Designing a nanobody against UPF0102 protein BTE48_06155

The surface this nanobody covers is a helical face and the neighbouring strand of UPF0102 protein BTE48_06155 from Oceanospirillum. It offers acidic, amide and hydrophobic side chains, along with exposed backbone. All structures and binding effects here are computed predictions, not laboratory measurements.

Target sequence: MDKVQSYQMGMEAENYALAYLEQQGLGFSARNVRFKGGELDLVMQHHDVRVFVEVRFRKSNRYGNAAESITSTKQQRLIRAALLYNQRFPTSQPWRIDVVTLTPTTKTGVLNVQWLESAITA

Starting nanobody: QVQLVESGGGLVQAEGSLRLSCLVSGDSFEFYLMGWYRQAPGKQREFVARITGMGITFYADSVRGRFTISKDNSKKTLYLQMGSLQPEDTAVYYCRLLPYYDYWGQGTQVTVSS

This is the structural model for those sequences.
Amino acid sequence: MDKVQSYQMGMEAENYALAYLEQQGLGFSARNVRFKGGELDLVMQHHDVRVFVEVRFRKSNRYGNAAESITSTKQQRLIRAALLYNQRFPTSQPWRIDVVTLTPTTKTGVLNVQWLESAITA
Amino acid sequence: QVQLVESGGGLVQAEGSLRLSCLVSGDSFEFYLMGWYRQAPGKQREFVARITGMGITFYADSVRGRFTISKDNSKKTLYLQMGSLQPEDTAVYYCRLLPYYDYWGQGTQVTVSS
């Protein structure tokens, strides 16, 4: 998969995750927020909680699992980006970092969604 | 720098059909999440339908089977085909485009008479 196809797949995965999360009742705040050394895929609102969402797309659910955890380095970058976002856009509300993992199904246009709330903790 | 122009609204009898269009001006169209929302008087704006960049569609339960969202990348136009219209479908319909920021059209009125 070349860089253009990888970008397109990443944008599509984020689009799907965003649509899924809005159907679950979360509100959209921002996406693709970049800071030095880190970035945030989606920033959402769930009731009184600010939710940062890392979106992952996997080609096969058969070989992946929920234990295919984000590396310690990536986790630290996500926490740092979340803290920088909170400094730029202050809130008195609690916040969390979720992970949404998407994998193909046999049904065209339908992805398997694994939504792990509070998957990354500071 | 991105503009959304809805058209196709109007007055229609119950059980009738309408096709809404949303012309998008600006950079890229193809890969963005897009959708239709509606707001009836005195109510909050509600989700109607969404389509992803590669054509995956989502519908509110209240319109599933009656409405079809689609797009034409070459014309940079998003569509909502509305069939079996009922008076409760009366609302201002808004086009939404979601590249990095949330963009909304000005809305087009749909009125369904009994």

Residues are numbered sequentially along each chain, without an antibody numbering scheme. Every mutation is in the binder, and each trial is built on and compared with the running best, initially the starting nanobody.

1. M54F changes CDR2, where Met54 rests against the target's Glu12 and hydrogen-bonds to it through the backbone. Is the variant predicted to bind more strongly? Yes, it appears to, and it becomes the running best. Phe54 keeps both interactions and also reaches the target's Gln8 and Met9. The broad ring probably covers more of the helix than the flexible methionine does.

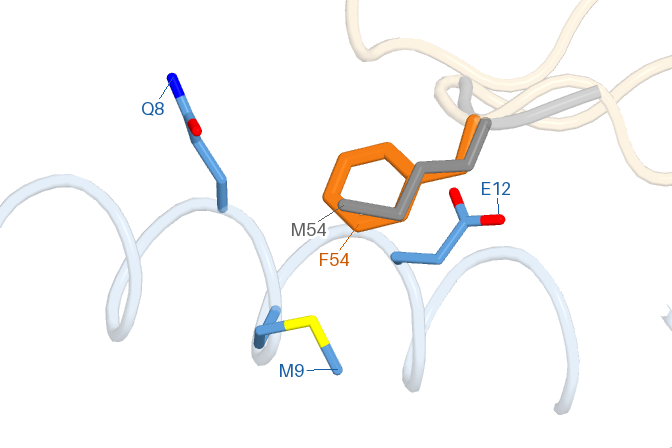
M54F beside the target's Gln8, Met9 and Glu12, with the old side chain gray, the new one orange and target residues blue. Only one of the repeated predictions is pictured each time, with dashes for its possible hydrogen bonds; the text counts only contacts that most of the models share.

2. S28G+P99A alters Ser28 in CDR1, which has no lasting target contact, and Pro99 in CDR3, whose backbone hydrogen-bonds to the target's Arg31. Does the variant gain or lose predicted affinity? It gains a great deal, and both mutations join M54F in the running best. Gly28 makes no steady contact either, and Ala99 only grazes the target's Phe28 and Arg31. Elsewhere, the binder's Tyr32 now meets that arginine, and its Leu33 gains a backbone hydrogen bond to the target's Asn15. Added flexibility may let the loops settle better, though neither mutation can be credited alone.

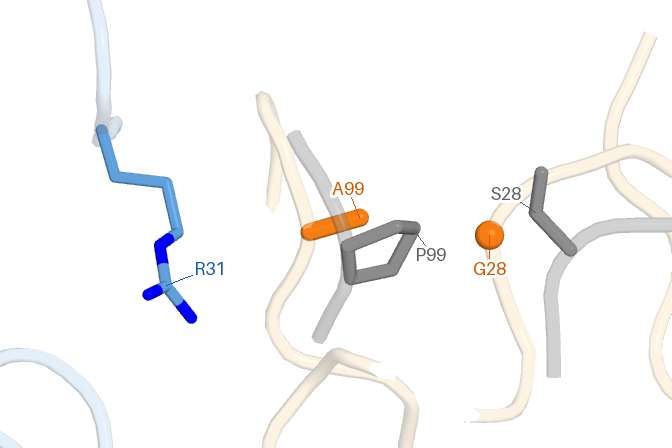
S28G+P99A, with the target's Arg31.

3. F31M replaces a CDR1 ring that touches the target's Gln8, at a position whose backbone bonds to the target's Asn15. Does it raise predicted binding? It doesn't; binding is about flat, and Phe31 stays. Met31 preserves the backbone bond and trades Gln8 for the target's Tyr7 and Met11. One hydrophobic contact seems to substitute for another.

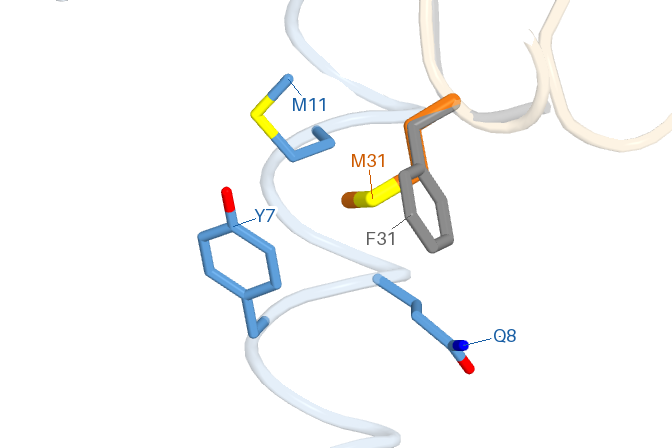
F31M near the target's Tyr7, Gln8 and Met11.

4. R50Y removes a CDR2 arginine that lies against the target's Ala19 and forms a salt bridge with its Glu22. Is the variant predicted to be a poorer binder than the running best? No, a roughly equivalent one, and Arg50 is retained. Tyr50 touches both residues and hydrogen-bonds to Glu22, while the binder's Phe47 picks up the target's Gln23. A neutral partner may suffice because the binder's Arg96 also pairs with Glu22.

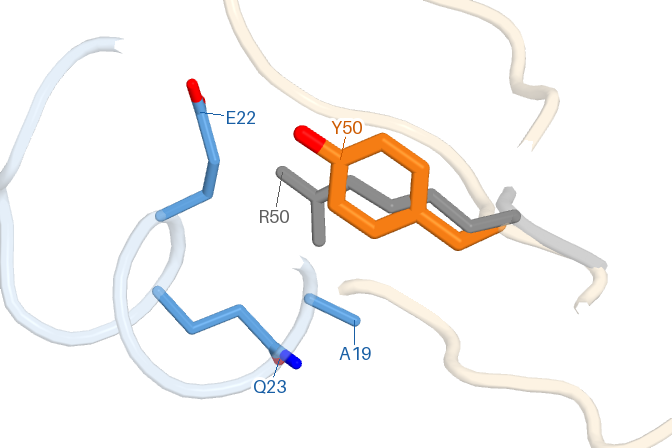
R50Y with the target's Ala19, Glu22 and Gln23.

5. Y101D+D102R changes CDR3, where Tyr101 contacts the target's Ala30 and Asp102 its Phe28. Would this pair be expected to give a better binder? No, a worse one, so it is dropped. Asp101 merely brushes the target's Phe28, while Arg102 lies against that residue and hydrogen-bonds to its backbone. The new bond apparently fails to offset the lost ring contact or the rearranged charges, whose effects are not separated here.

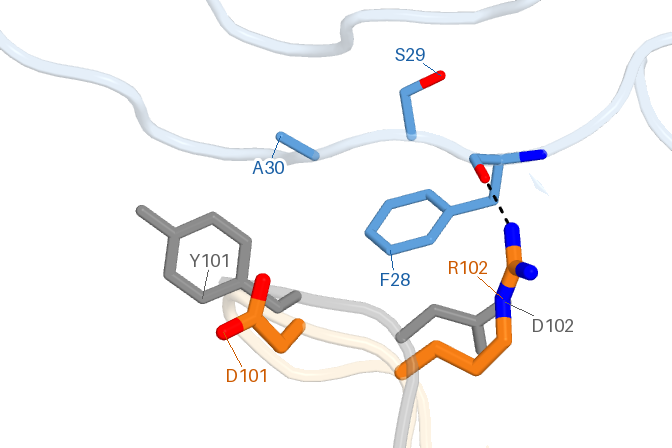
Y101D+D102R alongside the target's Phe28, Ser29 and Ala30.

6. T52Q+F54Y alters two CDR2 residues. Thr52 hydrogen-bonds to the target's Glu12 and touches its Asn15, while Phe54 covers its Gln8, Met9 and Glu12. Is the variant predicted to bind more strongly? No, far more weakly, and it is set aside. It has no reliable modelled placement, so its contacts are unknown. Glutamine may be too long for threonine's niche, but the added hydroxyl on the ring could also matter.

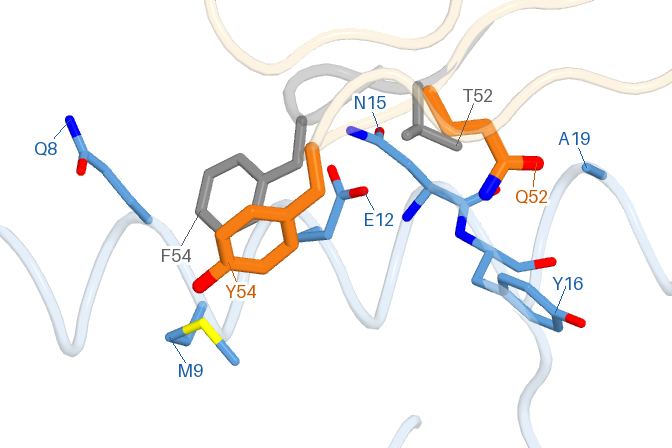
T52Q+F54Y overlaid on the earlier pose, near the target's Gln8, Met9, Glu12 and Asn15.

7. T52P changes only the threonine that bonds to the target's Glu12 and sits against its Asn15. Does predicted affinity rise or fall? It falls sharply, and Thr52 stays. The bound arrangement becomes uncertain. Proline cannot donate a hydrogen bond and constrains the backbone, either of which could unsettle CDR2's hold on Glu12.

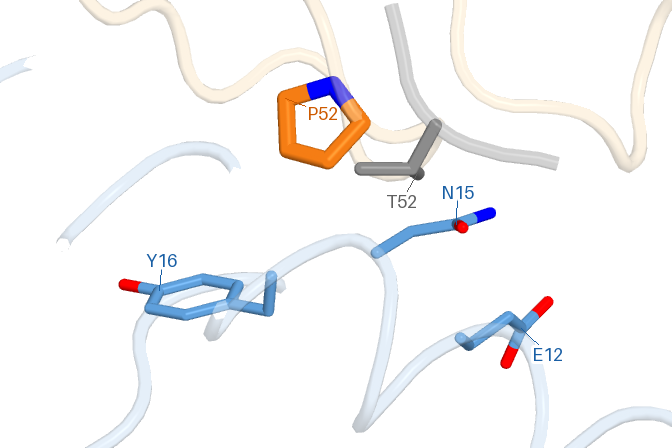
T52P with the target's Glu12, Asn15 and Tyr16.

8. L33V+F54H involves Leu33 in CDR1, which contacts the target's Asn15, Leu18 and Ala19 and bonds to Asn15 through its backbone. It also replaces the ring over the target's Gln8, Met9 and Glu12. Does the pair raise predicted binding? It doesn't; it lowers it greatly and is discarded. No dependable complex emerges. Valine is shorter and histidine more polar, so either could weaken hydrophobic contact with the helix.

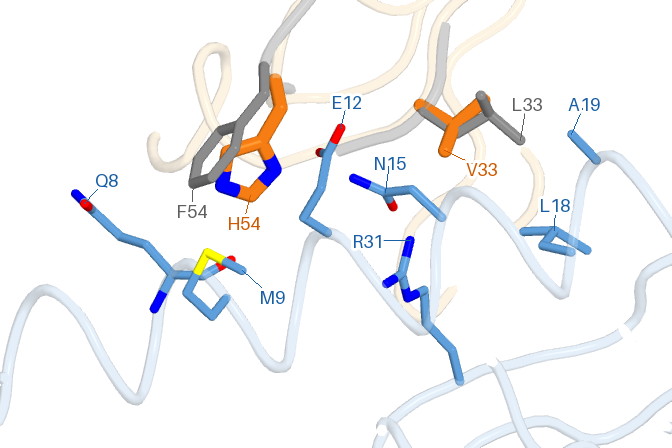
L33V+F54H superimposed on the earlier pose, with the target's Gln8, Met9, Glu12, Asn15, Leu18 and Ala19.

9. Y101I replaces the CDR3 tyrosine that rests on the target's Ala30. Is the variant a poorer predicted binder than the running best? No, it is about equal, and Tyr101 remains. Ile101 only skims the target's Phe28 and Ser29. The ring's contact therefore seems dispensable, which suggests that the setback in trial 5 owes more to the altered charges or to position 102.

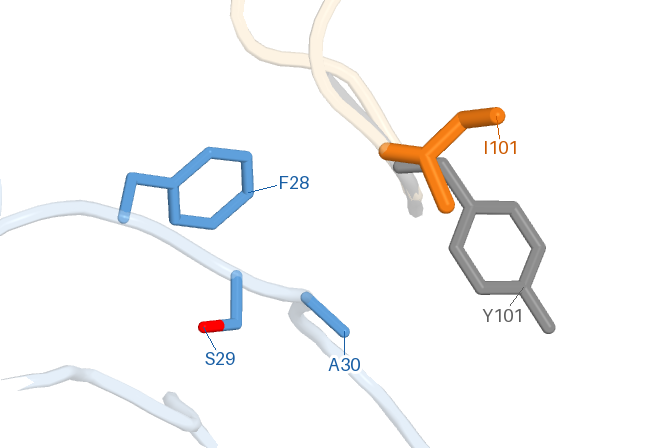
Y101I beside the target's Phe28, Ser29 and Ala30.

10. L33I+F54Y reshapes the leucine against the target's Asn15, Leu18 and Ala19, and adds a hydroxyl to the ring over its Gln8, Met9 and Glu12. Would this be expected to improve the binder? No, it makes a much worse one and is not kept. Its position on the target is unresolved. Isoleucine branches closer to the backbone and may fit poorly, but F54Y, also present in trial 6, could be responsible.

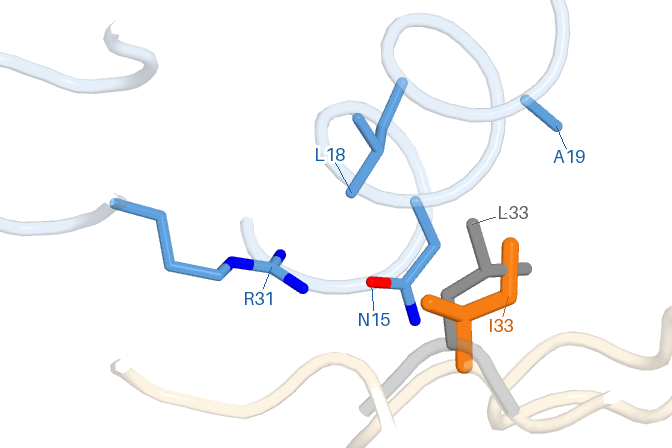
L33I, with the target's Asn15, Leu18, Ala19 and Arg31.

11. L33W+F54R puts a large ring in place of the leucine contacting the target's Asn15, Leu18 and Ala19, and a positive charge in place of the phenylalanine by its Glu12. Is stronger binding predicted? No, far weaker binding, and the running best stands. The modelled complex is too uncertain to read. Arginine might seem suited to a glutamate, but tryptophan could crowd the helix, and losing the phenylalanine ring may carry its own cost.

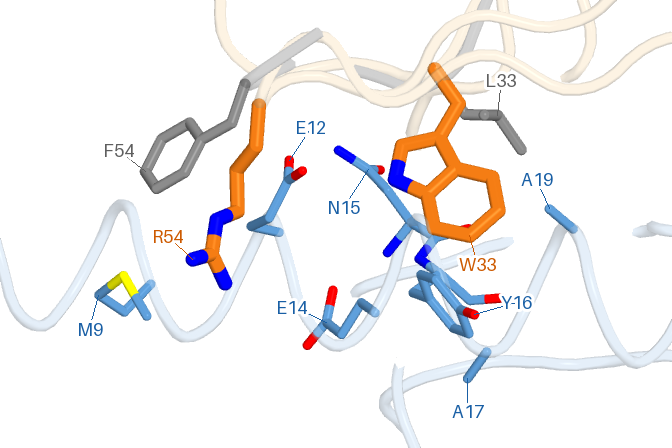
L33W+F54R laid over the earlier pose, near the target's Met9, Glu12, Asn15 and Ala19.

12. Y32K+F54E replaces Tyr32 in CDR1, which touches the target's Met11 and Arg31, and Phe54, which covers its Gln8, Met9 and Glu12. Does the variant gain or lose predicted affinity? It loses heavily and is dropped. No trustworthy binding geometry is found. Each mutation swaps a ring for a charge near a like charge, lysine by the target's Arg31 and glutamate by its Glu12, so repulsion is plausible at either site.

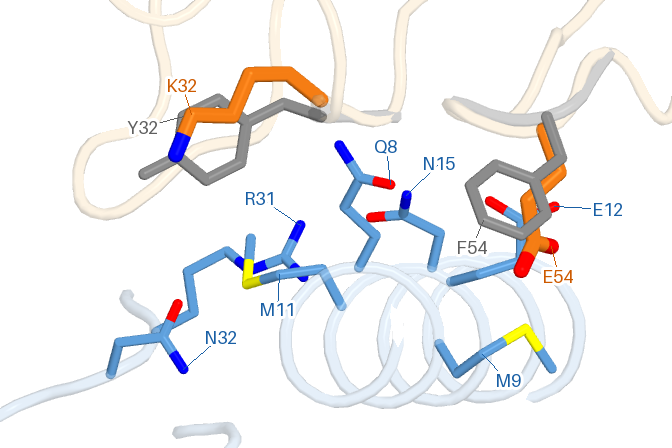
Y32K+F54E overlaid on the earlier pose, with the target's Gln8, Met9, Met11, Glu12 and Arg31.

13. T52V+F58M changes the threonine bonded to the target's Glu12 and the CDR2 ring against its Tyr16 and Ala19. Does it raise predicted binding? It doesn't; binding drops steeply, and neither mutation is kept. Val52 touches the target's Asn15 and Tyr16 and makes a backbone bond to Asn15, while Met58 retains only Ala19. The target's Glu12 loses its hydrogen bonds to both position 52 and the binder's Gly53. The binder's Phe54 shifts from the target's Gln8 to Ala13, and its Phe31 gains the target's Tyr7 and Met11. Valine resembles threonine without the hydroxyl, so that group may hold the loop in register, although F58M may share the blame.

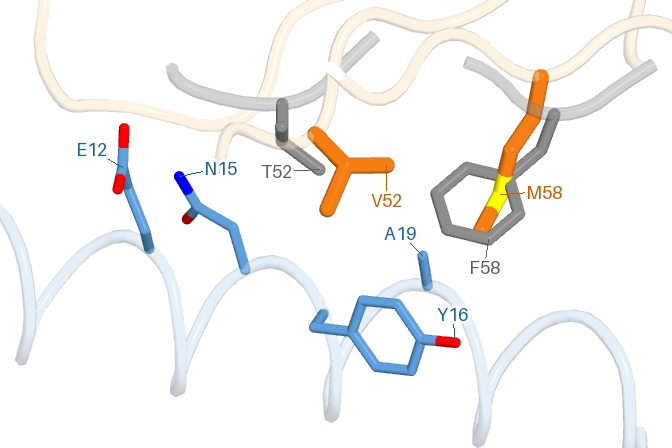
T52V+F58M with the target's Glu12, Asn15, Tyr16 and Ala19.

14. F54N+I56R replaces the ring over the target's Gln8, Met9 and Glu12, along with Ile56 in CDR2, which contacts the target's Tyr16 and Gly109. Is the variant predicted to bind more poorly than the running best? Yes, much more poorly, so it is abandoned. It cannot be placed with confidence. Making two hydrophobic contacts polar probably removes useful burial, though their separate costs are unknown.

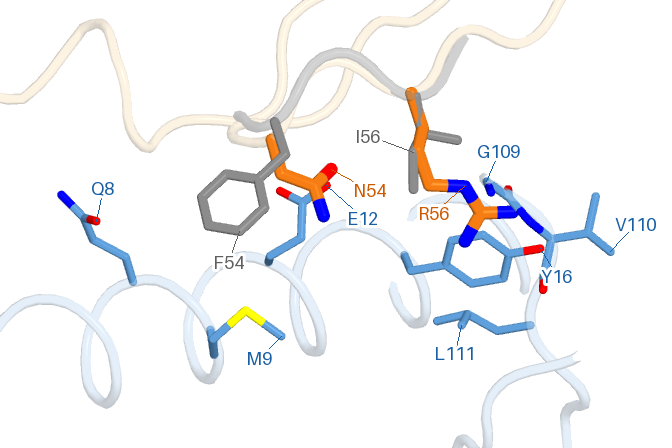
F54N+I56R superimposed on the earlier pose, near the target's Gln8, Met9, Glu12, Tyr16 and Gly109.

15. I56L moves the branch point of the side chain touching the target's Tyr16 and Gly109. Would it give a better predicted binder? No, a comparable one, and Ile56 stays. Leu56 keeps both contacts, suggesting that this site accepts either shape of a medium hydrophobic residue.

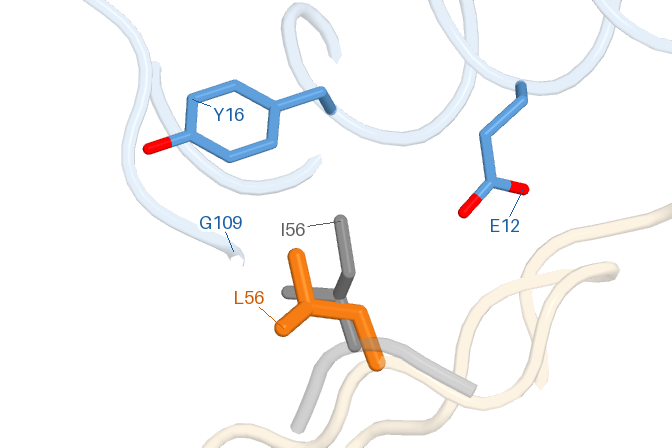
I56L beside the target's Glu12, Tyr16 and Gly109.

16. G55L adds a side chain to a CDR2 glycine that only grazes the target's Glu12. Is the variant predicted to bind more strongly? No, it appears comparable, and Gly55 is retained. Leu55 finds no lasting contact, though the binder's Tyr100 gains one with the target's Val33. The leucine probably points away from the target, where its bulk achieves little.

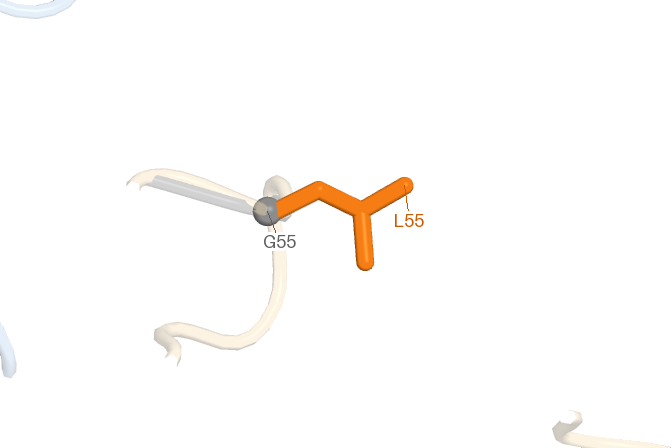
G55L, with no target residue close enough to be drawn.

17. T52D+Y100N changes the threonine bonded to the target's Glu12, and Tyr100 in CDR3, which touches the target's Asn32 and shares a backbone-to-backbone hydrogen bond with its Arg31. Is predicted affinity gained or lost? Much is lost, and the pair is rejected. The model settles on no convincing placement. Aspartate would put a negative charge beside Glu12 in place of a hydrogen-bond donor, and the smaller asparagine may add to the loss.

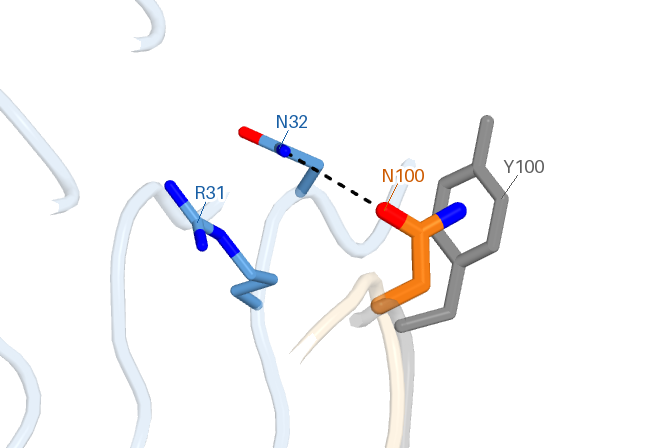
Y100N with the target's Arg31 and Asn32.

18. T52I substitutes a larger hydrocarbon side chain for the threonine contacting the target's Glu12 and Asn15. Does it raise predicted binding? It doesn't; it lowers it greatly, and Thr52 stays. Again the complex is poorly defined. Isoleucine keeps threonine's branching but adds bulk and lacks the hydroxyl. Together with the other substitutions here, this suggests a need for a compact hydrogen-bond donor.

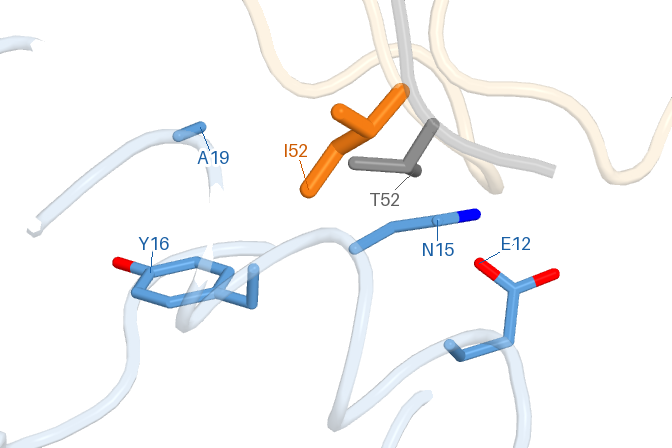
T52I near the target's Glu12, Asn15, Tyr16 and Ala19.

The best design overall comes from trial 2 and carries S28G+M54F+P99A. It is predicted to bind far better than the starting nanobody, with a confidently modelled interface.

Final nanobody: QVQLVESGGGLVQAEGSLRLSCLVSGDGFEFYLMGWYRQAPGKQREFVARITGFGITFYADSVRGRFTISKDNSKKTLYLQMGSLQPEDTAVYYCRLLAYYDYWGQGTQVTVSS

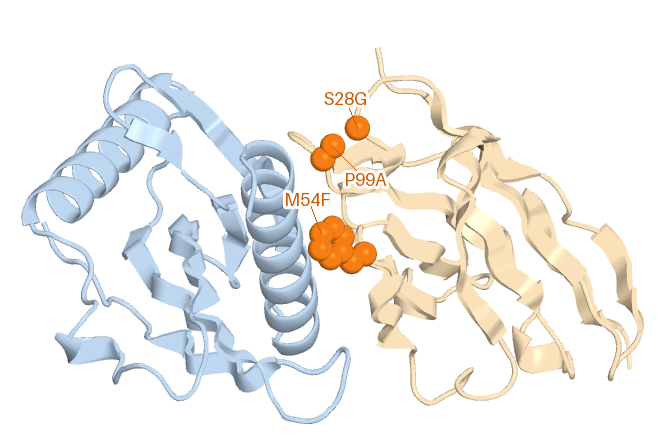
The final complex, with the target pale blue, the binder pale orange and the side chains that differ from the start as orange spheres.

The predictions favor a binder that surrounds the target's Glu12 with hydrogen bonds, from a threonine at position 52 and the backbone of Gly53 and Phe54. They prefer phenylalanine to methionine at 54, where it also covers the target's Gln8 and Met9. Further along the helix, the binder's Leu33, Ile56 and Phe58 supply hydrophobic contact, and its Tyr37, Arg50 and Arg96 provide polar partners for the target's Glu22. On the strand, the binder's Leu98 and Tyr100 make backbone bonds to the target's Arg31, and its Tyr32 lies against that arginine. Glycine at 28 and alanine at 99 are favored as a pair.

There is room for methionine at binder position 31, tyrosine at 50, leucine at 55 or 56 and isoleucine at 101, each without a clear predicted gain. The predictions argue most directly against replacing Thr52. They also discourage Y101D+D102R, replacing Leu33, and polar or charged residues at 54, although these were tried only in pairs, so the individual costs remain uncertain.